Nanobody variants against an Enterococcus phage tail protein

The nanobody covered a surface of the Enterococcus phage tail protein formed by several strands and their adjoining loops, where hydrophobic side chains lay among serines and acidic residues.

Target sequence, possibly one domain of the protein: MTLSPKNSAAVAGTAGSRQLAANVLPEKATNKKVFFSIEPVTEGLAVSESGLISWTESVPAGTYTTSCITEDGSFADSNTLTLSEPEG

Starting nanobody: QVQLQESGGGLVQAGGSLRLSCAASGTSHFIIFMGWYRQAPGKERELVAGILGRVRTIYADSVKGRFTISRDNAKNTVYLQMNSLKPEDTAVYYCAVNQLVSDYSDETEFYWGQGTQVTVSS

A model of the two together, with the target as the first chain:
Amino acid sequence: MTLSPKNSAAVAGTAGSRQLAANVLPEKATNKKVFFSIEPVTEGLAVSESGLISWTESVPAGTYTTSCITEDGSFADSNTLTLSEPEG
Amino acid sequence: QVQLQESGGGLVQAGGSLRLSCAASGTSHFIIFMGWYRQAPGKERELVAGILGRVRTIYADSVKGRFTISRDNAKNTVYLQMNSLKPEDTAVYYCAVNQLVSDYSDETEFYWGQGTQVTVSS
């Protein structure tokens, strides 16, 4: 089991969000706690306990990595969010 | 390849303290997790504490306020300070590291230490 999607893209300058698949997969692993972290630490950028990445319009263009691990050690994974430069 | 050197552990009375350390060598890619899991006889393995990515310290609810994770980046080593130990903390503690197989890979890999016995007598 891995995070889905592994890679996401959006445009910087507009608030947005992306839900990682660990929250939408009700398999046997759904009864196990998952921890999330997103980096680099950026004001306005967060990931929730359910795997929802959210960002404000102030989050600059760049590449952001979300890491996750299960409480039972059954898997760990990462996701890459790329915020591209807005046009003009 | 990745090698984990564990130290610490032992027998202590309830209320006491122990400090575990885990030094990793041979890590070459993004480390998703470095820290500890534990397993007591007849129970499922559970997370104890660790560093997720490079930024978040995480703790199992059962150890919050009693255990502290810390890191020495120069030695690629994490430490688990275990205070106010209880008999239910008795378990084998395993250092665990997870990294990407490569910086562009979808695959990850766990590396586990051999385990360190912690026994808390009442």
């Amino acid at each position: 089991m891995t995070l889905s999607p592994k890679n996401s893209a959006a445009v910087a300058g507009t608030a947005g969000s992306r839900q990682l698949a660990a929250n939408v997969l009700p398999e046997k692993a759904t009864n196990k706690k998952v921890f999330f972290s997103i980096e680099p630490v950026t004001e306005g950028l967060a990931v929730s306990e359910s795997g929802l990445i959210s960002w404000t319009e102030s989050v600059p263009a760049g590449t952001y990595t979300t890491s996750c691990i299960t409480e039972d050690g059954s898997f760990a994974d990462s996701n890459t969010l790329t915020l591209s430069e807005p046009e003009g | 390849q990745v090698q984990l050197q564990e130290s610490g552990g032992g027998l202590v009375q309830a209320g006491g303290s122990l400090r575990l350390s885990c030094a990793a060598s041979g890590t070459s890619h993004f480390i998703i997790f470095m820290g500890w899991y534990r397993q007591a006889p007849g129970k499922e393995r559970e997370l104890v504490a660790g560093i997720l990515g490079r930024v978040r310290t995480i703790y199992a609810d059962s150890v919050k306020g009693r255990f502290t994770i810390s890191r020495d980046n120069a030695k690629n080593t994490v430490y688990l300070q275990m205070n106010s130990l209880k008999p239910e903390d008795t378990a084998v503690y395993y250092c665990a590291v997870n990294q990407l197989v490569s910086d562009y890979s979808d695959e990850t890999e766990f590396y586990w230490g051999q385990g360190t016995q912690v026994t808390v007598s009442s």

Numbering runs sequentially along each chain, without an antibody scheme. At the start, the binder's CDR2 lay across target Phe35 to Val41, CDR1 reached target Thr65, Ile69 and Ala76 to Ser78, and CDR3 and the framework met the target's Glu71 to Phe75 loop and its neighbors. All structures were computed, and every binding change reflects a model's assessment of the interface rather than a measurement. Each variant was compared with the parent sequence, the best design up to that point.

1. F30M + I32T + L52V lowered predicted affinity sharply. Binder Leu52 had packed against target Phe35, Phe36, Ser37, Ser67, Cys68 and Ile69, whereas the shorter valine reached only the two serines. Binder Thr32 lost the packing on target Ala76 to Ser78, and Met30 kept target Thr65 but not Glu39. New polar contacts elsewhere apparently could not offset the lost packing.

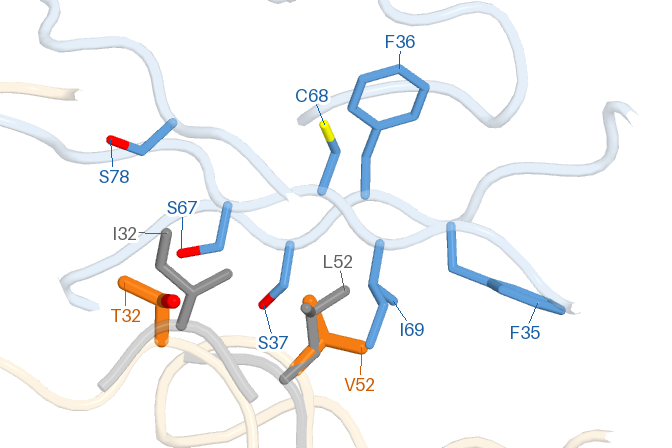
L52V and I32T near target Phe35, Ser37, Ser67 and Ile69, with old side chains gray, new ones orange and target residues blue. Throughout, dashed lines are the polar contacts of just the one model drawn; a bond that most other predictions lack is treated as absent in the text.

2. V55R + T108N + F110W was expected to enhance affinity. Binder Arg55 kept target Val41 but left Glu39, and Asn108 preserved threonine's hydrogen bond to the target Ala76 backbone. Binder Trp110 only grazed the area around target Ile69 and Gly73 where phenylalanine had packed. Elsewhere, binder Leu47 gained target Asp72 and Gly73, and Arg56 gained target Phe35. These mixed changes singled out no replacement, and all three entered the parent sequence.

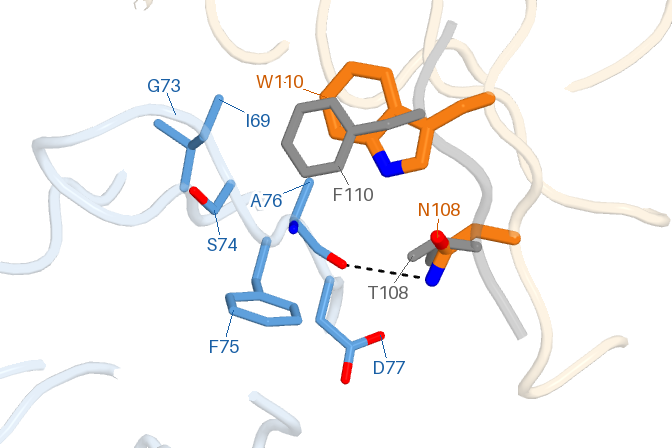
F110W and T108N beside target Ile69 and Gly73 to Asp77.

3. R56K + N108D was predicted to destabilize the complex greatly. Binder Arg56 had packed on target Phe35 and Ser37, hydrogen-bonded to the Phe36 backbone and formed a salt bridge with Glu49; lysine retained only the Ser37 contact. Binder Asp108 lost the bond to target Ala76 and put a negative charge near target Asp77, a plausible source of repulsion.

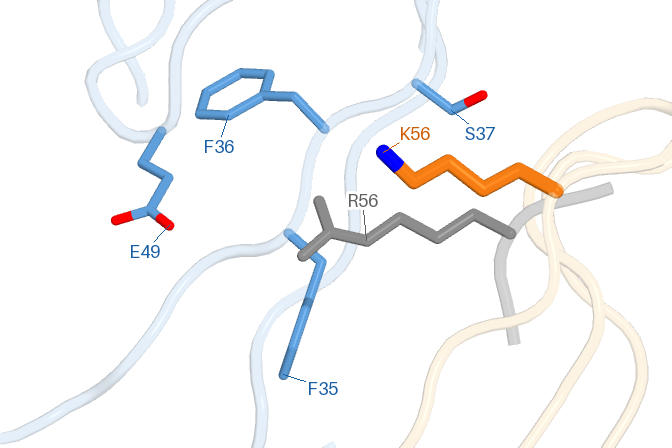
R56K with target Phe35, Phe36, Ser37 and Glu49.

4. With F30Y + L52T + R56L, predicted affinity fell steeply. Binder Tyr30 added hydrogen bonds to target Glu39 and Ser67, but the small, polar Thr52 kept only Ser67 from leucine's broad footprint. Binder Leu56, unable to make arginine's side-chain bonds, touched only target Ser37. The thinning of CDR2 contacts probably dominated.

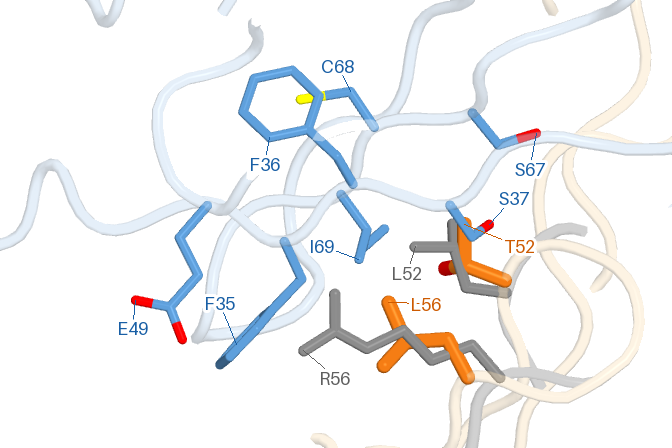
L52T and R56L facing target Phe35 to Ser37, Glu49 and Ser67 to Ile69.

5. N108L + W110N was expected to reduce affinity substantially. Binder Leu108 packed on target Ala76 but had no polar group to bond with its backbone. Binder Asn110 made no lasting contact, where tryptophan had at least brushed the target. Either the lost bond or the lost ring could have mattered.

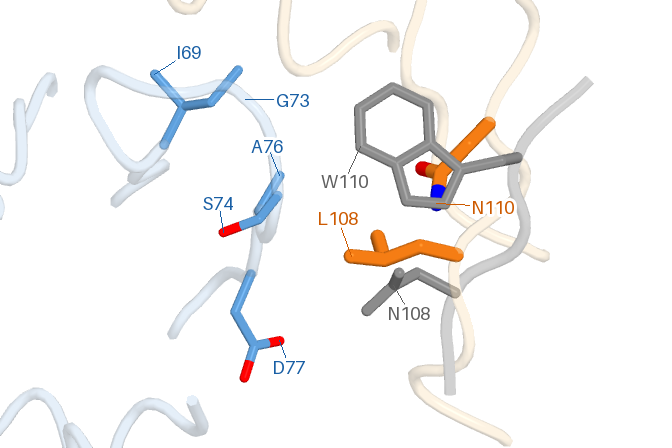
N108L and W110N near target Ile69, Gly73, Ala76 and Asp77.

6. A large drop in predicted affinity followed L100F + N108F. Binder Leu100 had only skimmed target Ser78, and phenylalanine found no stable contact. Binder Phe108 traded the Ala76 backbone bond for packing on target Asp77 and Ser78, polar partners that probably suited an aromatic ring poorly.

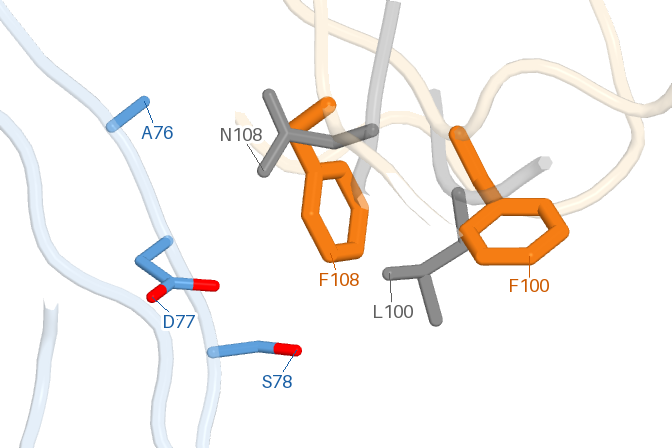
N108F and L100F beside target Ala76, Asp77 and Ser78.

7. F30T + F33Y reduced predicted affinity. Binder Thr30 scarcely reached target Thr65, on which phenylalanine had rested, while Tyr33 still packed on target Ile69. Lost packing or an awkwardly placed tyrosine hydroxyl might have been responsible, though the pair did not separate these possibilities.

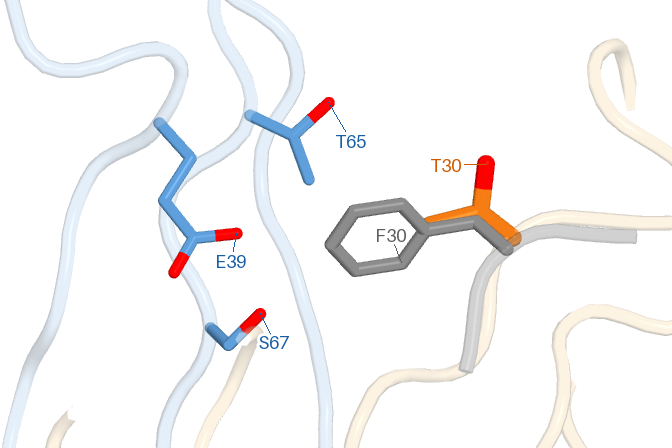
F30T near target Glu39, Thr65 and Ser67.

8. F30H + R55V + W110F left predicted affinity about the same. Binder His30 had no persistent contact, Val55 regained target Glu39 through packing and a backbone hydrogen bond, and Phe110 packed on target Gly73 and Ser74. Losing the target Thr65 contact was thus tolerable in this combination. The parent sequence was retained.

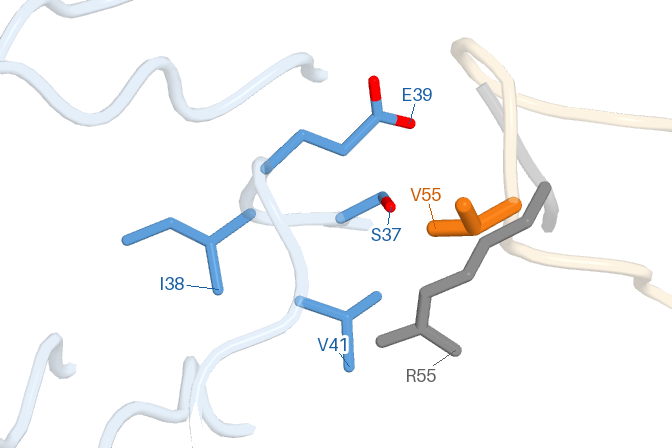
R55V alongside target Ser37, Ile38, Glu39 and Val41.

9. G53N + N98G was predicted to weaken binding severely. The model could not place this variant reliably, so its contacts were unknown. Binder Gly53 had sat close to target Glu39 and Ser67, perhaps leaving no room for a side chain, while glycine at binder position 98 removed the side chain that had packed on target Ala76.

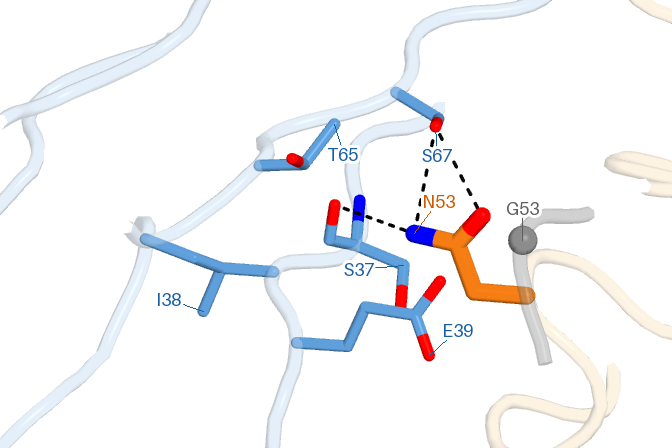
G53N near target Ser37, Glu39, Thr65 and Ser67.

10. Predicted affinity fell far under F33N + W110F, and the binder shifted on the target. Binder Asn33 hydrogen-bonded to target Ser67 instead of covering Ile69, and Phe110 packed on target Ala76. Since Phe110 had been tolerated in variant 8, the likelier cause was putting a small polar residue opposite the hydrophobic target Ile69.

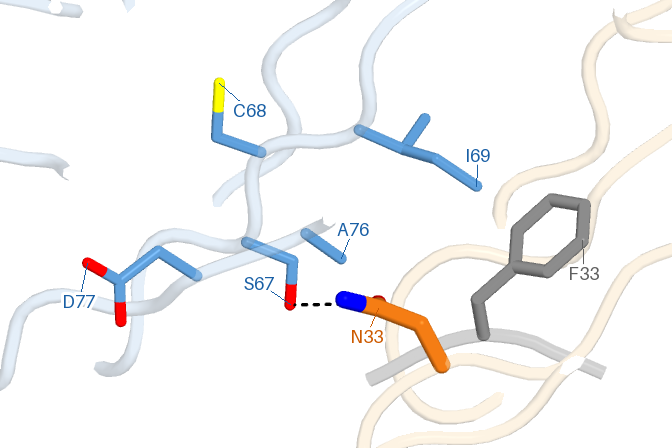
F33N with target Ser67, Cys68, Ile69 and Ala76.

11. F33M + R54E was predicted to stabilize the complex. Binder Met33 preserved hydrophobic packing on target Ile69. Binder Glu54 packed on target Glu39 as arginine had, and its backbone formed a hydrogen bond to that residue. Charge pairing could not explain the gain, as both were acidic. Binder Phe30 also picked up target Glu39, and Ile32 target Ser67. Both replacements were carried forward.

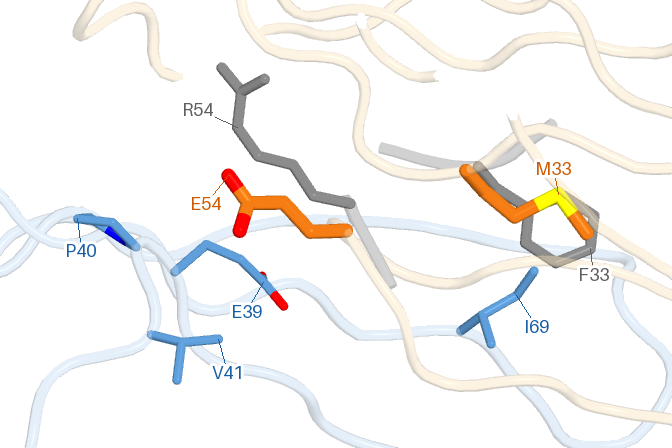
R54E and F33M beside target Glu39, Val41 and Ile69.

12. L52I + Y104R was expected to reduce affinity. Binder Ile52 kept most of leucine's contacts but lost target Phe36 and Cys68. Neither residue at binder position 104 engaged the target consistently, which pointed to position 52. Isoleucine matches leucine in size but branches nearer the backbone, and it apparently fitted less well.

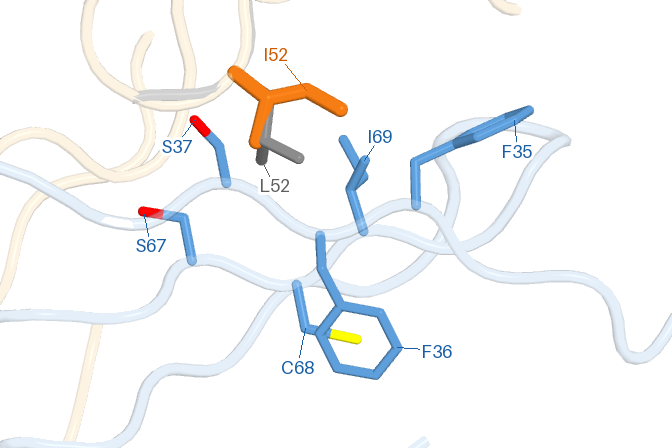
L52I against target Phe35 to Ser37 and Ser67 to Ile69.

13. Predicted affinity declined with F30Y + E54R. Binder Tyr30 again hydrogen-bonded to target Glu39 and Ser67 while resting on Thr65, and Arg54 made the same contacts with target Glu39 as glutamate. The contacts did not account for the decline, although new hydrogen bonds need not repay the cost of stripping water from polar groups.

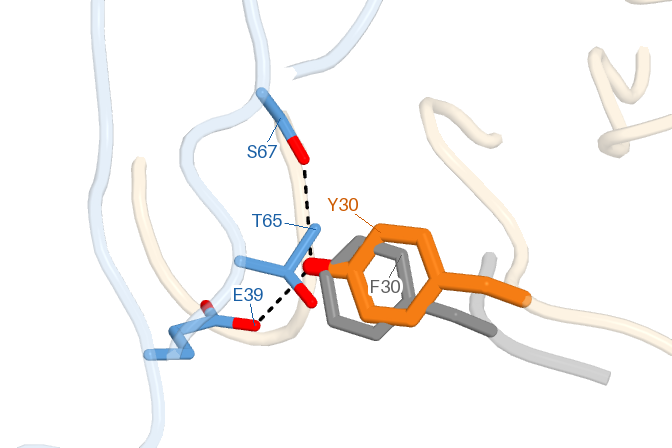
F30Y with target Glu39, Thr65 and Ser67.

14. G53K + R55M was predicted to destabilize the complex severely, and no dependable binding arrangement emerged. Binder Arg55 had packed on target Val41, a role that methionine could plausibly fill. The likelier difficulty was a long lysine in place of binder Gly53, next to target Glu39 and Ser67.

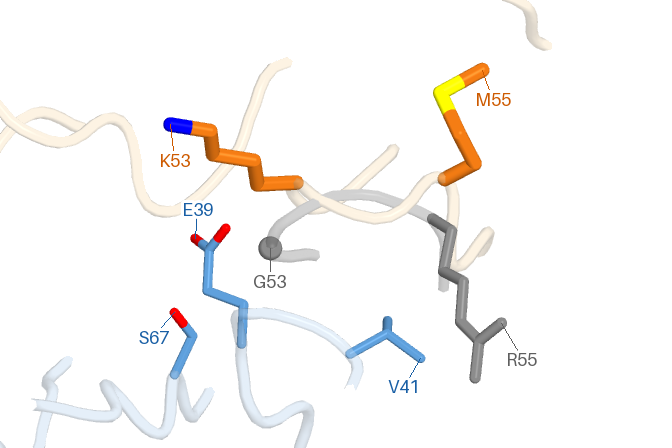
G53K and R55M near target Glu39, Val41 and Ser67.

15. G53D + I58Y + Y104F cut predicted affinity drastically, again leaving the binder's placement uncertain. Binder Ile58 had packed on target Phe35, while Tyr104 had no regular partner. Neutral, positive and negative replacements of binder Gly53 had now all accompanied this outcome, suggesting a need for glycine's small size or backbone freedom, though none was tested alone.

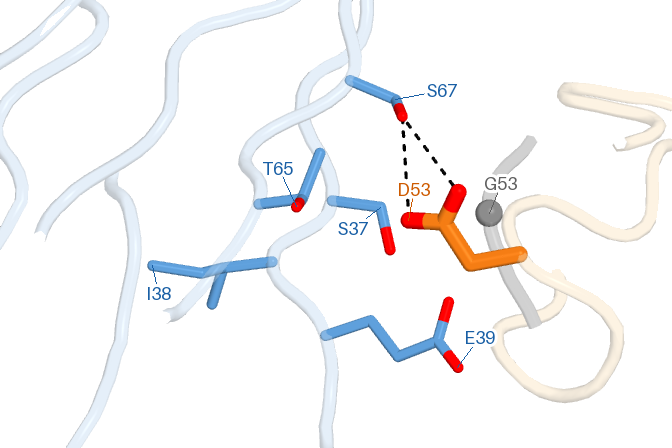
G53D beside target Ser37, Glu39, Thr65 and Ser67.

16. Predicted affinity rose with S28I + M33F. Binder position 28 made no sustained contact as serine or isoleucine, and the restored Phe33 packed on target Ile69 as methionine had. A better ring fit or an indirect effect on CDR1 was possible, but the contacts showed no cause. This variant became the parent sequence.

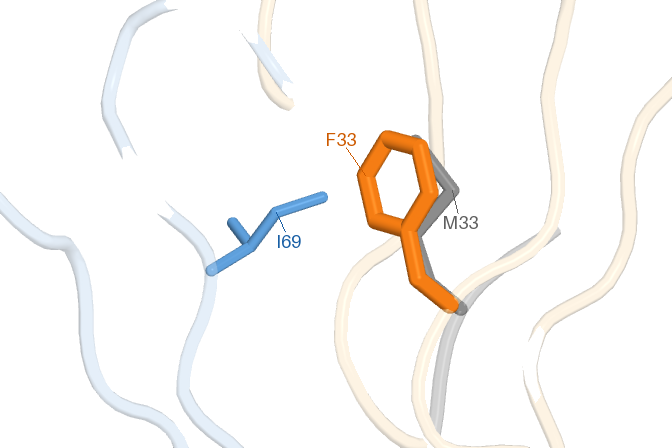
M33F against target Ile69.

17. R56N + N98F was expected to weaken binding. Binder Asn56 kept the hydrogen bond to the target Phe36 backbone but lost the Phe35 packing and Glu49 salt bridge. Binder Phe98 extended from target Ala76 onto Asp77, while Ile32 lost Asp77, suggesting that the ring had displaced a neighbor. Either replacement could have contributed.

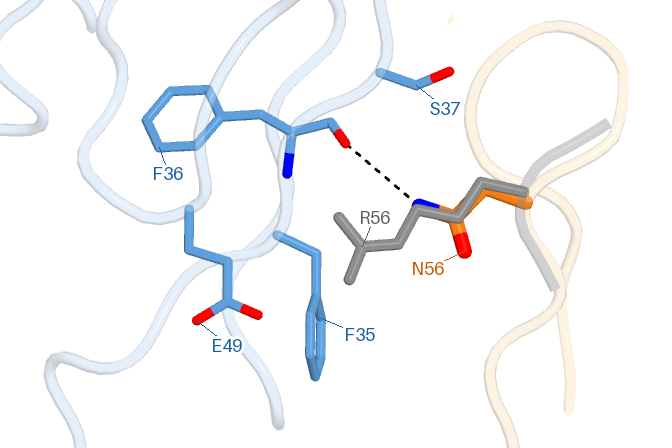
R56N with target Phe35, Phe36, Ser37 and Glu49.

18. R55S + L100V made no appreciable difference to predicted affinity and was not adopted. Binder Ser55 gave up target Val41 and only brushed Glu39, while Val100, like leucine, grazed target Ser78. Both positions appeared peripheral.

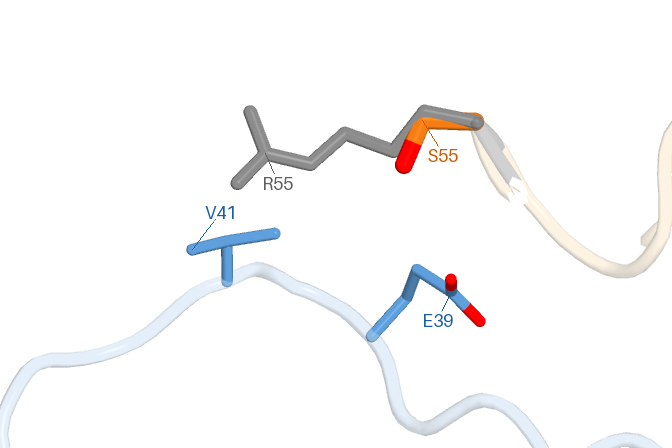
R55S near target Glu39 and Val41.

19. Predicted affinity held roughly steady with R55T + R56Q, so the parent sequence stayed. Binder Thr55 lost target Val41, and Gln56 made only glancing contact with target Phe35 to Ser37, without the Glu49 salt bridge. Arginine's interactions at binder position 56 therefore seemed dispensable here, and the losses in variants 3, 4 and 17 may have owed much to the accompanying replacements.

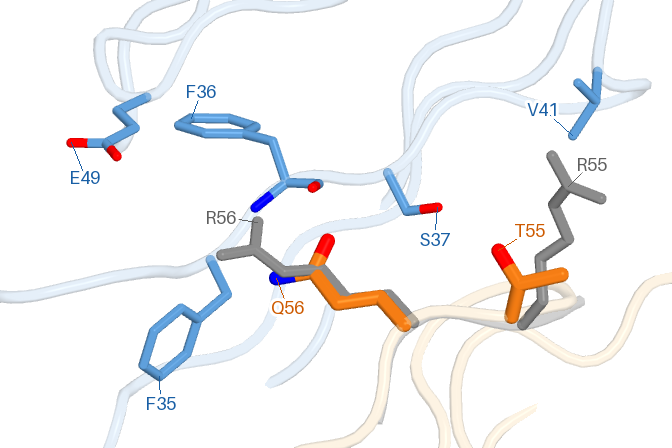
R56Q and R55T near target Phe35 to Ser37, Val41 and Glu49.

The best design was variant 16, which differed from the start by S28I + R54E + V55R + T108N + F110W. Its predicted affinity was far higher than the starting nanobody's, and its interface was modelled with confidence.

Final sequence: QVQLQESGGGLVQAGGSLRLSCAASGTIHFIIFMGWYRQAPGKERELVAGILGERRTIYADSVKGRFTISRDNAKNTVYLQMNSLKPEDTAVYYCAVNQLVSDYSDENEWYWGQGTQVTVSS

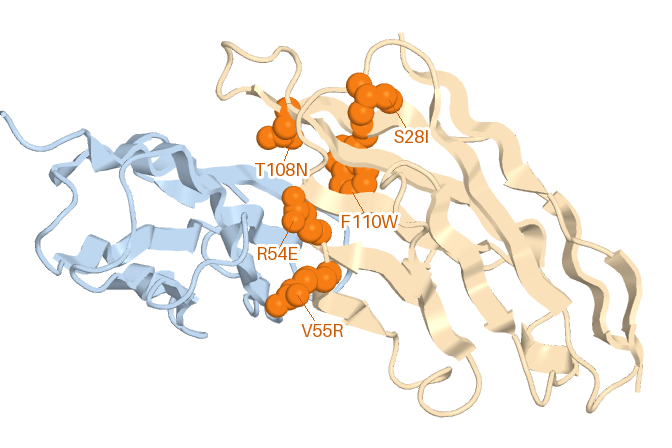
The whole final complex, with the target pale blue, the binder pale orange and side chains differing from the start as orange spheres.

The predictions favored a hydrophobic center on the binder: Leu52 spanning target Phe35 to Ser37 and Ser67 to Ile69, and Phe33, or alternatively methionine, covering target Ile69. Around it, the favored designs kept binder Ile32 near target Asp77 and Ser78, Ile58 on target Phe35, and framework Tyr37 and Leu47 at target Gly73. They also kept glycine at binder position 53, a small neutral hydrogen-bonding residue such as asparagine at 108 for the target Ala76 backbone, and an aromatic ring at 110. Glutamate at binder position 54 accompanied the strongest predictions, without a clear contact explanation. Binder position 55 tolerated varied side chains, and position 56 accepted glutamine as well as arginine.

Since replacements always came in groups, the warnings were inferences. The predictions disfavored shorter or beta-branched residues at binder position 52, a side chain at 53, added polarity at 33, and an acidic or large hydrophobic residue at 108 beside target Asp77. They favored preserving the close fit over target Phe35 and Ile69 above adding hydrogen bonds at its rim.